The binder covers a patch of L-rhamnose mutarotase from Alteromonadales where a largely nonpolar stretch of helix leads into a strand bearing an acidic side chain. It is an 85-residue helical minibinder that meets this surface mainly with its second helix.

Target sequence: MLKTHCLTLELNDDDELIALYEQYHQPGSVWPEVLVSIAGSGIEHMQIYRLGTLLVMVLQVNETFSFEAKALNDKNNPKVQEWERLMERFQKVASQDGETSKWQVMKPIFDLQNH

Starting binder: SLTLAEELARILEELANIEGPTEREIAWAEYRMLRAIRRHRDASPEEVERARRVLQEGAERLSGNPEAQAAVEAVLANLDRSFGR

Modelled complex:
């Protein structure tokens, strides 16, 4: 019933910035407007894991979810936009051509249930 | 263990009792209601209809605060999407 997506993102290699990034995601620190956006978009579960500078997000969504709809709604939500600008301080910038770091959807390559 | 309607009614009562709630207080109430809907994904059609009435009444009660009313109406829309109503 739920669909699983995995996404990845790289953090700047700075221990103090990494620690602060994690602090922002602790209970009581994350902004409720961000939580509303997540909960209202058909996301049933979301977890973020870190190994060094690599983040992996595991996302489980219901049938009402689409990446396009979430992106559009967030673009039109000033508080989510403010949160995203804050998060950019911690995230590795790909180039000076104005590209911003984004969560990249990972390709699934194996699922035991298919075999 | 509260039913979906009971959880929503409790959250709406708390919100309605805040004089001049901040944007943050409204967002927390909205989030809590959305979480309640998720926790009750297996609610019966009868329980969903009770929850719907609670949200409709809550939106009317909060009509003097457009931001709070809009938050409750967004939750109502989510309920309808979640249960195919």

The target's helix presents P32, E33, L35, V36, A39 and G40, its strand supplies E44 and H45, and a nearby loop holds N62, E63 and T64. All structures and binding effects described here are computed predictions, not measurements. Each variant mutates the binder and is compared with the reference, the best design so far, which is initially the starting binder.

## Variant 1: R81→F

R81, in the fourth helix, donates a hydrogen bond to the backbone of target G40. With phenylalanine here, the design is predicted to bind far more weakly. The ring rests against target T64 and cannot form that bond. Losing a positive charge near an acidic surface may also contribute.

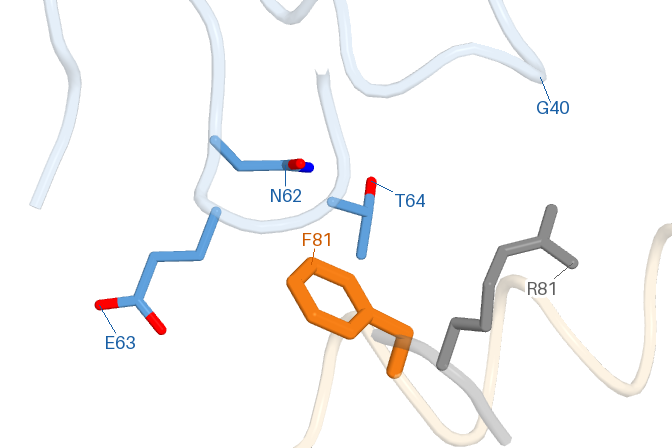
R81→F near target G40, N62, E63 and T64, with the old side chain gray, the new one orange and target residues blue. Each close-up shows one of several predicted models, with close polar atoms joined by dashes; only those that persist from model to model count as bonds in the text.

## Variant 2: E67→D

E67, also in the fourth helix, has no lasting contact with the target. Shortening it to aspartate leaves predicted binding about the same. D67 keeps the charge and likewise stays off the interface. The mutation is not retained.

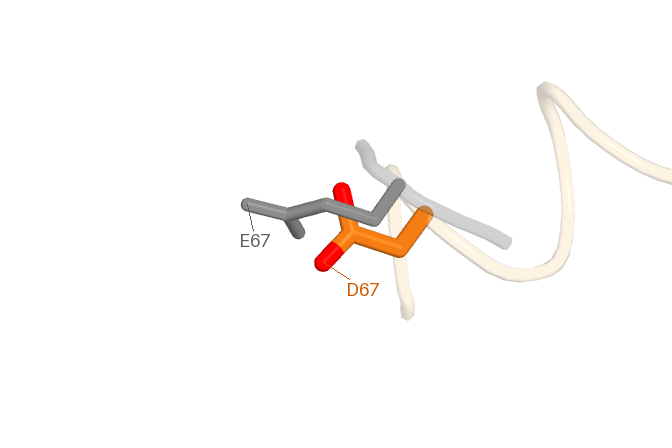
E67→D, with no target residue close enough to draw.

## Variant 3: Y31→L and L34→I

In the second helix, Y31 lies against target L35, V36 and A39, while L34 touches target V36 and A39. The double mutant is expected to be a much weaker binder. L31 loses target A39, I34 loses target V36, and binder E23 approaches the like-charged target E33. Poorer nonpolar packing is a likely cause, though neither mutation can be singled out.

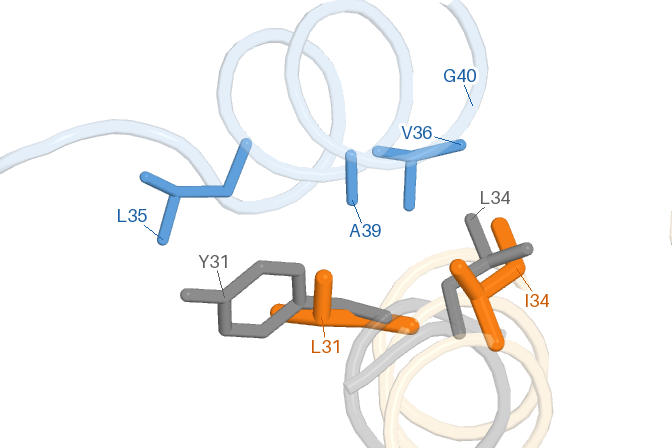
Y31→L and L34→I with target L35, V36, A39 and G40.

## Variant 4: R38→W

R38, in the second helix, leans on target E44. Tryptophan is expected to make little difference, and the reference stands. W38 hydrogen-bonds to target E44 and touches target H45, but binder R41 loses its salt bridge and binder R81 its hydrogen bond. These gains and losses may cancel.

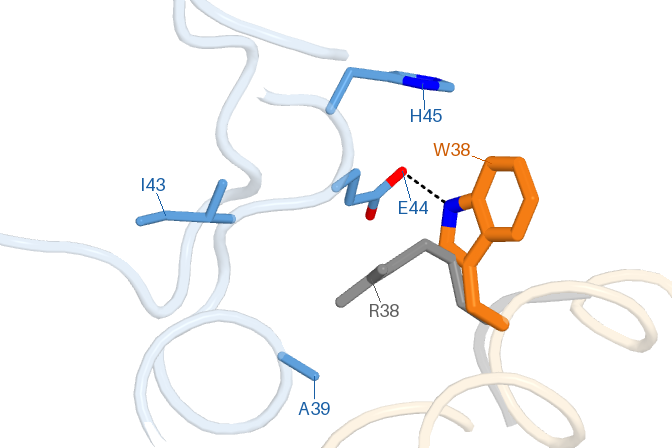
R38→W with target A39, I43, E44 and H45.

## Variant 5: A27→F

The methyl group of A27, in the second helix, sits against target P32 and E33. Phenylalanine is expected to hurt binding greatly. The complex cannot be modelled reliably, so the new contacts are unknown, but the ring plausibly needs more room than this site offers.

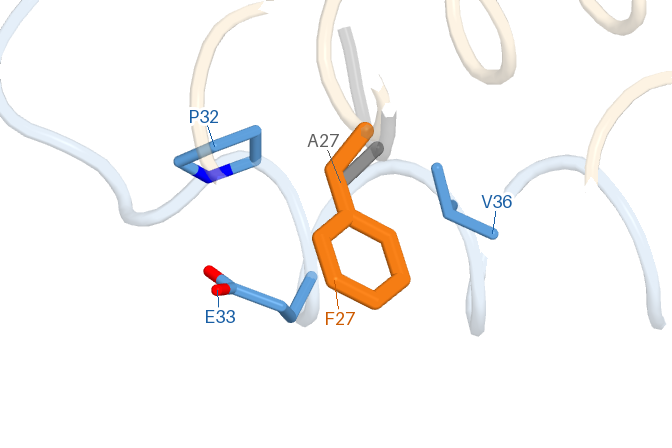
A27→F with target P32, E33 and V36.

## Variant 6: Y31→F

This mutation removes the hydroxyl from Y31, which touches target L35, V36 and A39. Predicted binding is essentially unchanged, and tyrosine stays. F31 keeps target L35 and A39 but loses V36, suggesting that the ring does most of the work.

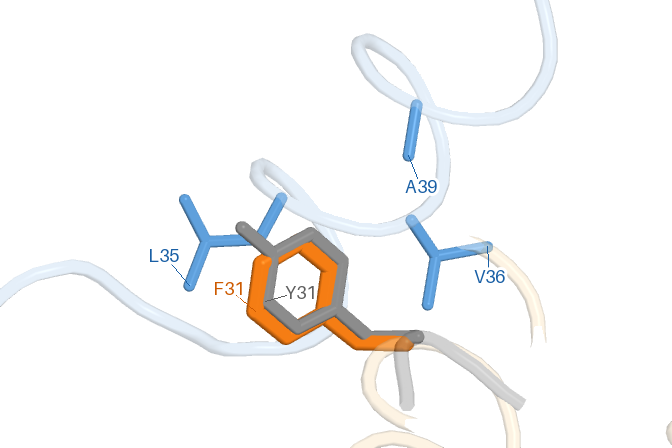
Y31→F with target L35, V36 and A39.

## Variant 7: L62→F and N65→D

Neither L62, in the third helix, nor N65, in the following loop, makes a persistent target contact. The variant is predicted to bind more tightly and becomes the reference. The new residues also stay off the target, so contacts do not explain the gain, which could come from either mutation or both.

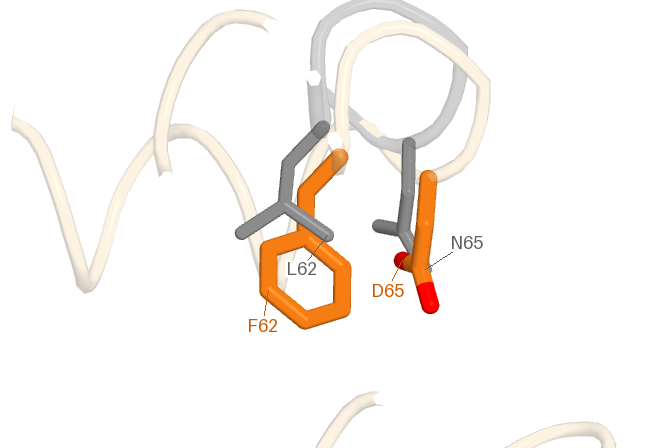
L62→F and N65→D, with no target residue close enough to draw.

## Variant 8: R41→Y

R41 reaches from a binder loop to form a salt bridge with target E44. Tyrosine here is expected to give a weaker binder. Y41 finds no stable partner, binder R38 takes over the bridge, and binder E23 nears target E33. The substitute bridge apparently fails to offset the lost positive charge and the possible repulsion.

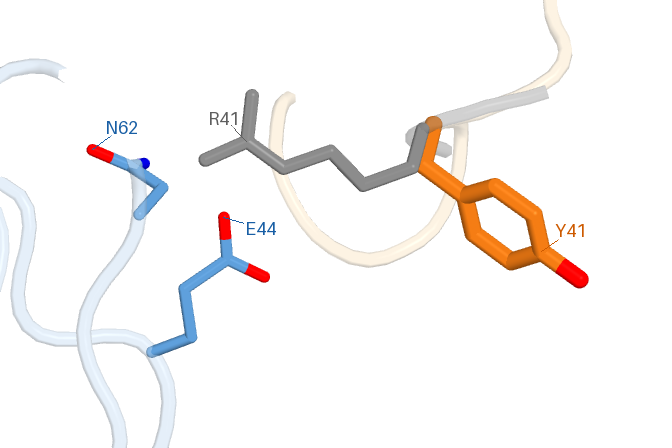
R41→Y with target E44 and N62.

## Variant 9: N78→L

N78, in the fourth helix, grazes target A39 and G40. Changing it to leucine is expected to hurt. L78 brushes only target A39. Such light contacts explain little, although an amide may suit the nearby target backbone better than a hydrocarbon does.

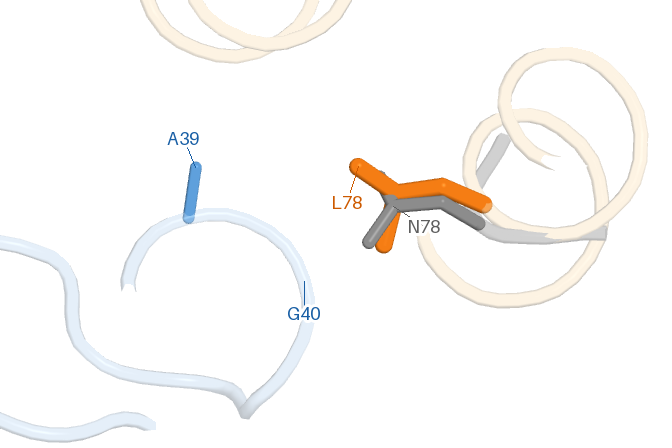
N78→L with target A39 and G40.

## Variant 10: S82→R

S82, a turn further along the fourth helix, does not engage the target. With arginine, the design is predicted to bind more tightly and becomes the reference. R82 forms a salt bridge with target E44, so the gain probably comes from combining reach with complementary charge.

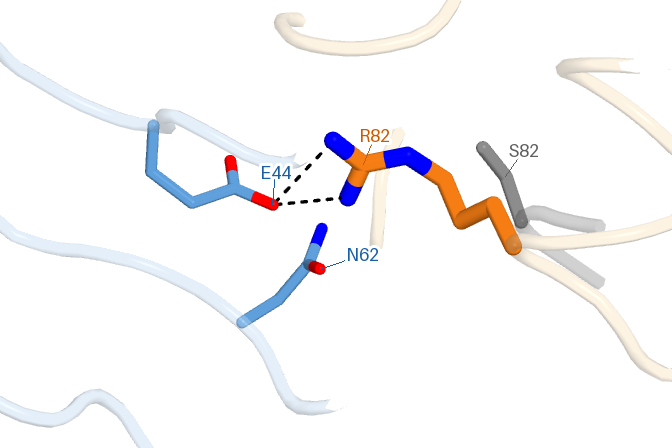
S82→R with target E44 and N62.

## Variant 11: E30→Q

E30, in the second helix, rests on target V36. Glutamine is expected to neither help nor hurt, and is not adopted. Q30 keeps the contact with a nearly identical shape, which suggests that the negative charge matters little.

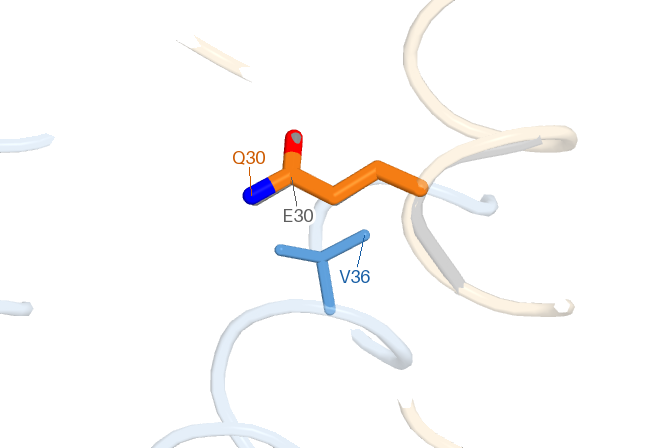
E30→Q with target V36.

## Variant 12: N78→Q and R82→S

N78 lightly contacts target A39 and G40, and R82 pairs with target E44. Lengthening the first and reverting the second gives a design predicted to bind more weakly. Q78 keeps the light contacts, but the salt bridge disappears, as does the bond from binder R81 to target G40. Given variant 10, the reversion could account for the decline, leaving glutamine's effect uncertain.

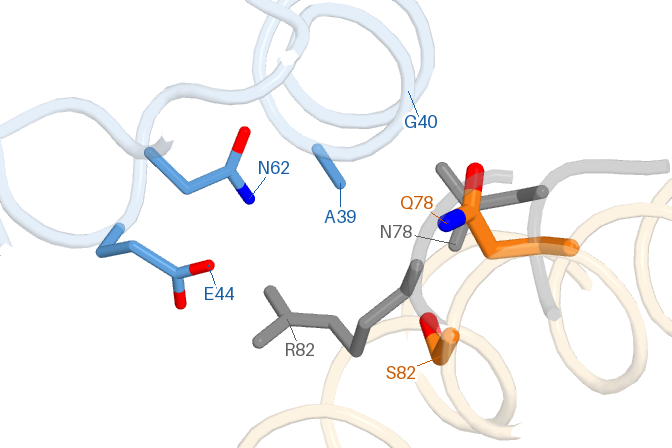
N78→Q and R82→S with target A39, G40, E44 and N62.

## Variant 13: A27→I

Isoleucine replaces A27, the neighbour of target P32 and E33. The result is expected to be a far weaker binder. I27 keeps both contacts and adds target V36, but binder R24 comes away from target P32. As with phenylalanine, bulk probably disturbs the close approach of the helices.

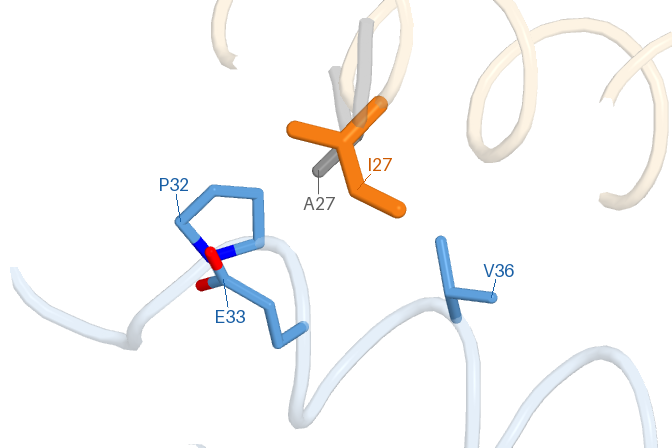
A27→I with target P32, E33 and V36.

## Variant 14: S1→G and E30→F

S1, at the binder's N-terminus, has no regular target partner, whereas E30 touches target V36. Together the mutations are expected to hurt substantially. G1 remains free and F30 still meets target V36, so the contacts offer no explanation. The ring is the likelier cause because it lies at the interface, but its effect is not isolated.

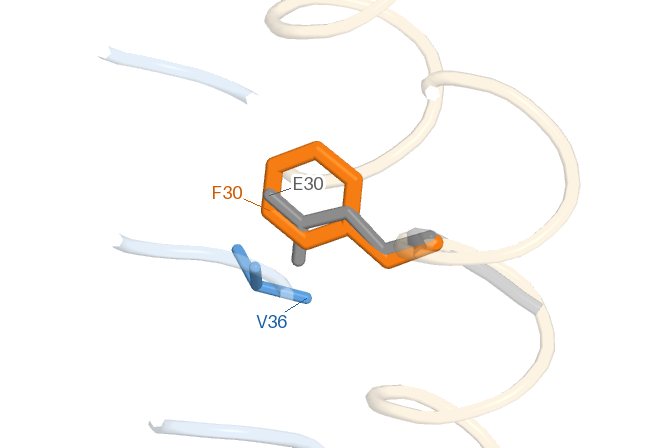
E30→F with target V36.

## Variant 15: R38→I

R38, alongside target E44, is exchanged for the branched, nonpolar isoleucine. This is expected to help, and the variant becomes the reference. I38 touches both target A39 and E44. Binder L34 now reaches target G40, and binder R35 and N78 hydrogen-bond to the backbones of target E44 and G40, respectively, while binder R81 gives up its bond. The compact side chain may let its neighbours settle closer. Evidently the R81 bond is dispensable here, so its loss may not be the whole explanation for variant 1.

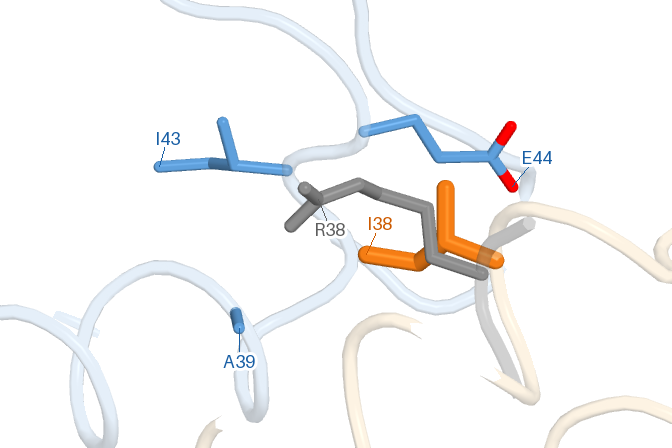
R38→I with target A39, I43 and E44.

## Variant 16: A27→S

Serine adds a hydroxyl to A27, beside target P32 and E33. Predicted binding hardly changes, and alanine stays. S27 preserves both contacts, although binder E23 moves near the similarly charged target E33. Small size seems more important here than nonpolar character.

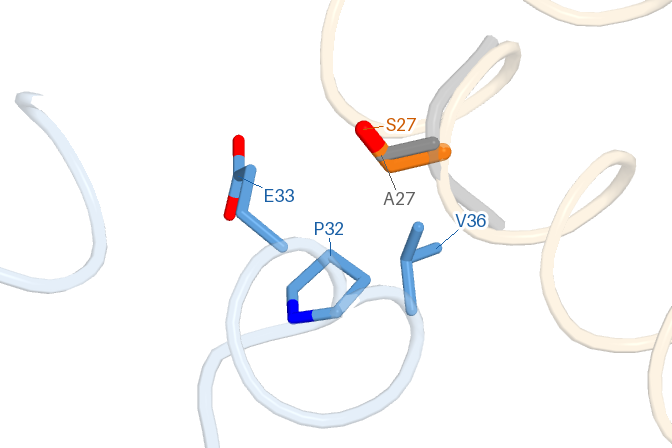
A27→S with target P32, E33 and V36.

## Variant 17: A27→V and I38→V

A27 adjoins target P32 and E33, while I38 contacts target A39 and E44. With valine at both positions, the design is predicted to bind more weakly. V27 keeps its partners, V38 loses target A39, and binder E23 approaches target E33. Crowding at position 27, reduced packing at position 38, or both could be responsible.

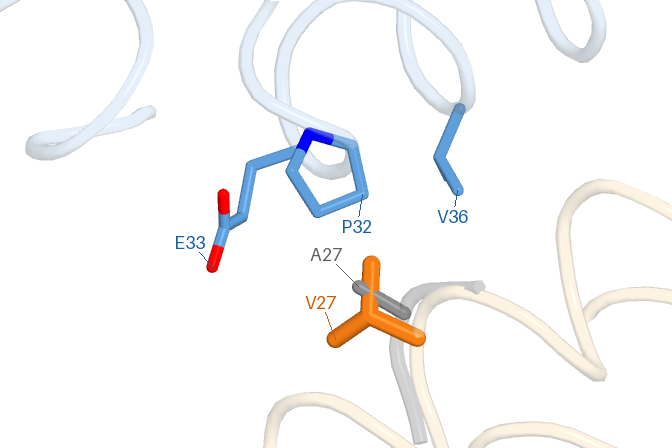
A27→V with target P32, E33 and V36.

## Variant 18: I38→K and R41→D

I38 fits against target A39 and E44, and R41 forms a salt bridge with that same glutamate. This variant is expected to be a much weaker binder. K38 touches target E44 and bonds to its backbone but loses target A39, and D41 makes no lasting contact. The contacts that binder L34, R35 and N78 gain in variant 15 vanish, although binder R24 now pairs with target E33. Charge reversal near target E44 and looser packing may both contribute.

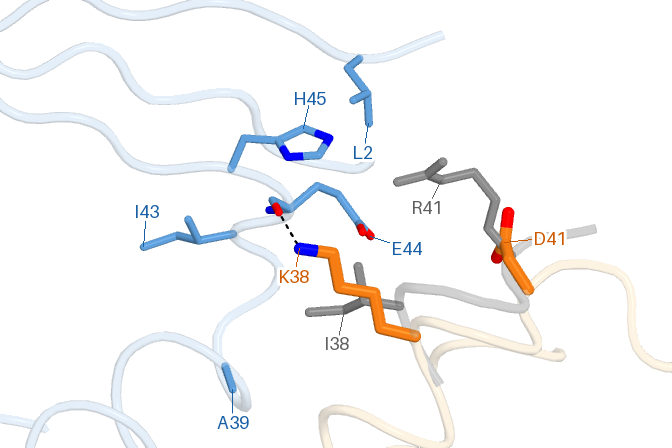
I38→K and R41→D with target L2, A39, I43, E44 and H45.

## Variant 19: E23→K

E23, in the second helix, has no consistent target contact in the reference. Reversing its charge is expected to leave binding about the same, and the mutation is not kept. K23 finds no partner either, suggesting that the approach to target E33 in other variants is a minor influence.

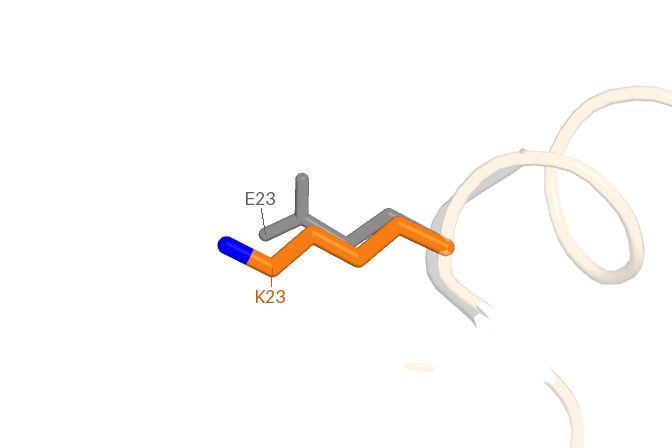
E23→K, with no target residue close enough to draw.

## The resulting design

The best design is variant 15, which carries R38→I, L62→F, N65→D and S82→R. It is predicted to bind far more tightly than the starting binder. Its interface is modelled with confidence, and binder R82 forms salt bridges with both target E44 and E63.

Final binder: SLTLAEELARILEELANIEGPTEREIAWAEYRMLRAIIRHRDASPEEVERARRVLQEGAERFSGDPEAQAAVEAVLANLDRRFGR

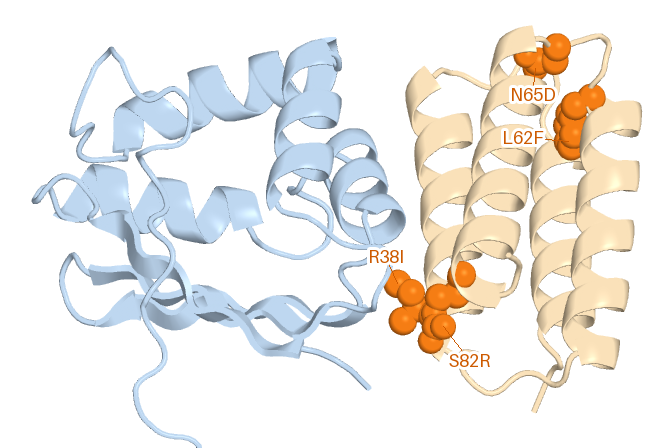
The final complex, with the target pale blue, the binder pale orange and the side chains that differ from the start as orange spheres.

The predictions favor a binder helix fitted closely against the target's nonpolar P32, L35, V36 and A39. Binder R24 and W28 cover one end of this patch, though neither is varied. Binder position 27 needs a small residue, alanine or serine, and position 30 accepts glutamate or glutamine. An aromatic ring at 31, leucine at 34 and isoleucine at 38 complete the favored packing.

Beyond this patch, the predictions favor long, positive side chains at binder positions 41 and 82, facing target E44, with binder R35 and N78 supplying hydrogen bonds to the target backbone. They also support keeping binder F62 and D65 together, for reasons the contacts leave open. The binder changes to avoid are bulk at 27, leucine at 78, phenylalanine at 81 and loss of positive charge at 41 or 82. Phenylalanine at 30, and leucine at 31 with isoleucine at 34, also look unfavorable, though that evidence comes only from paired mutations.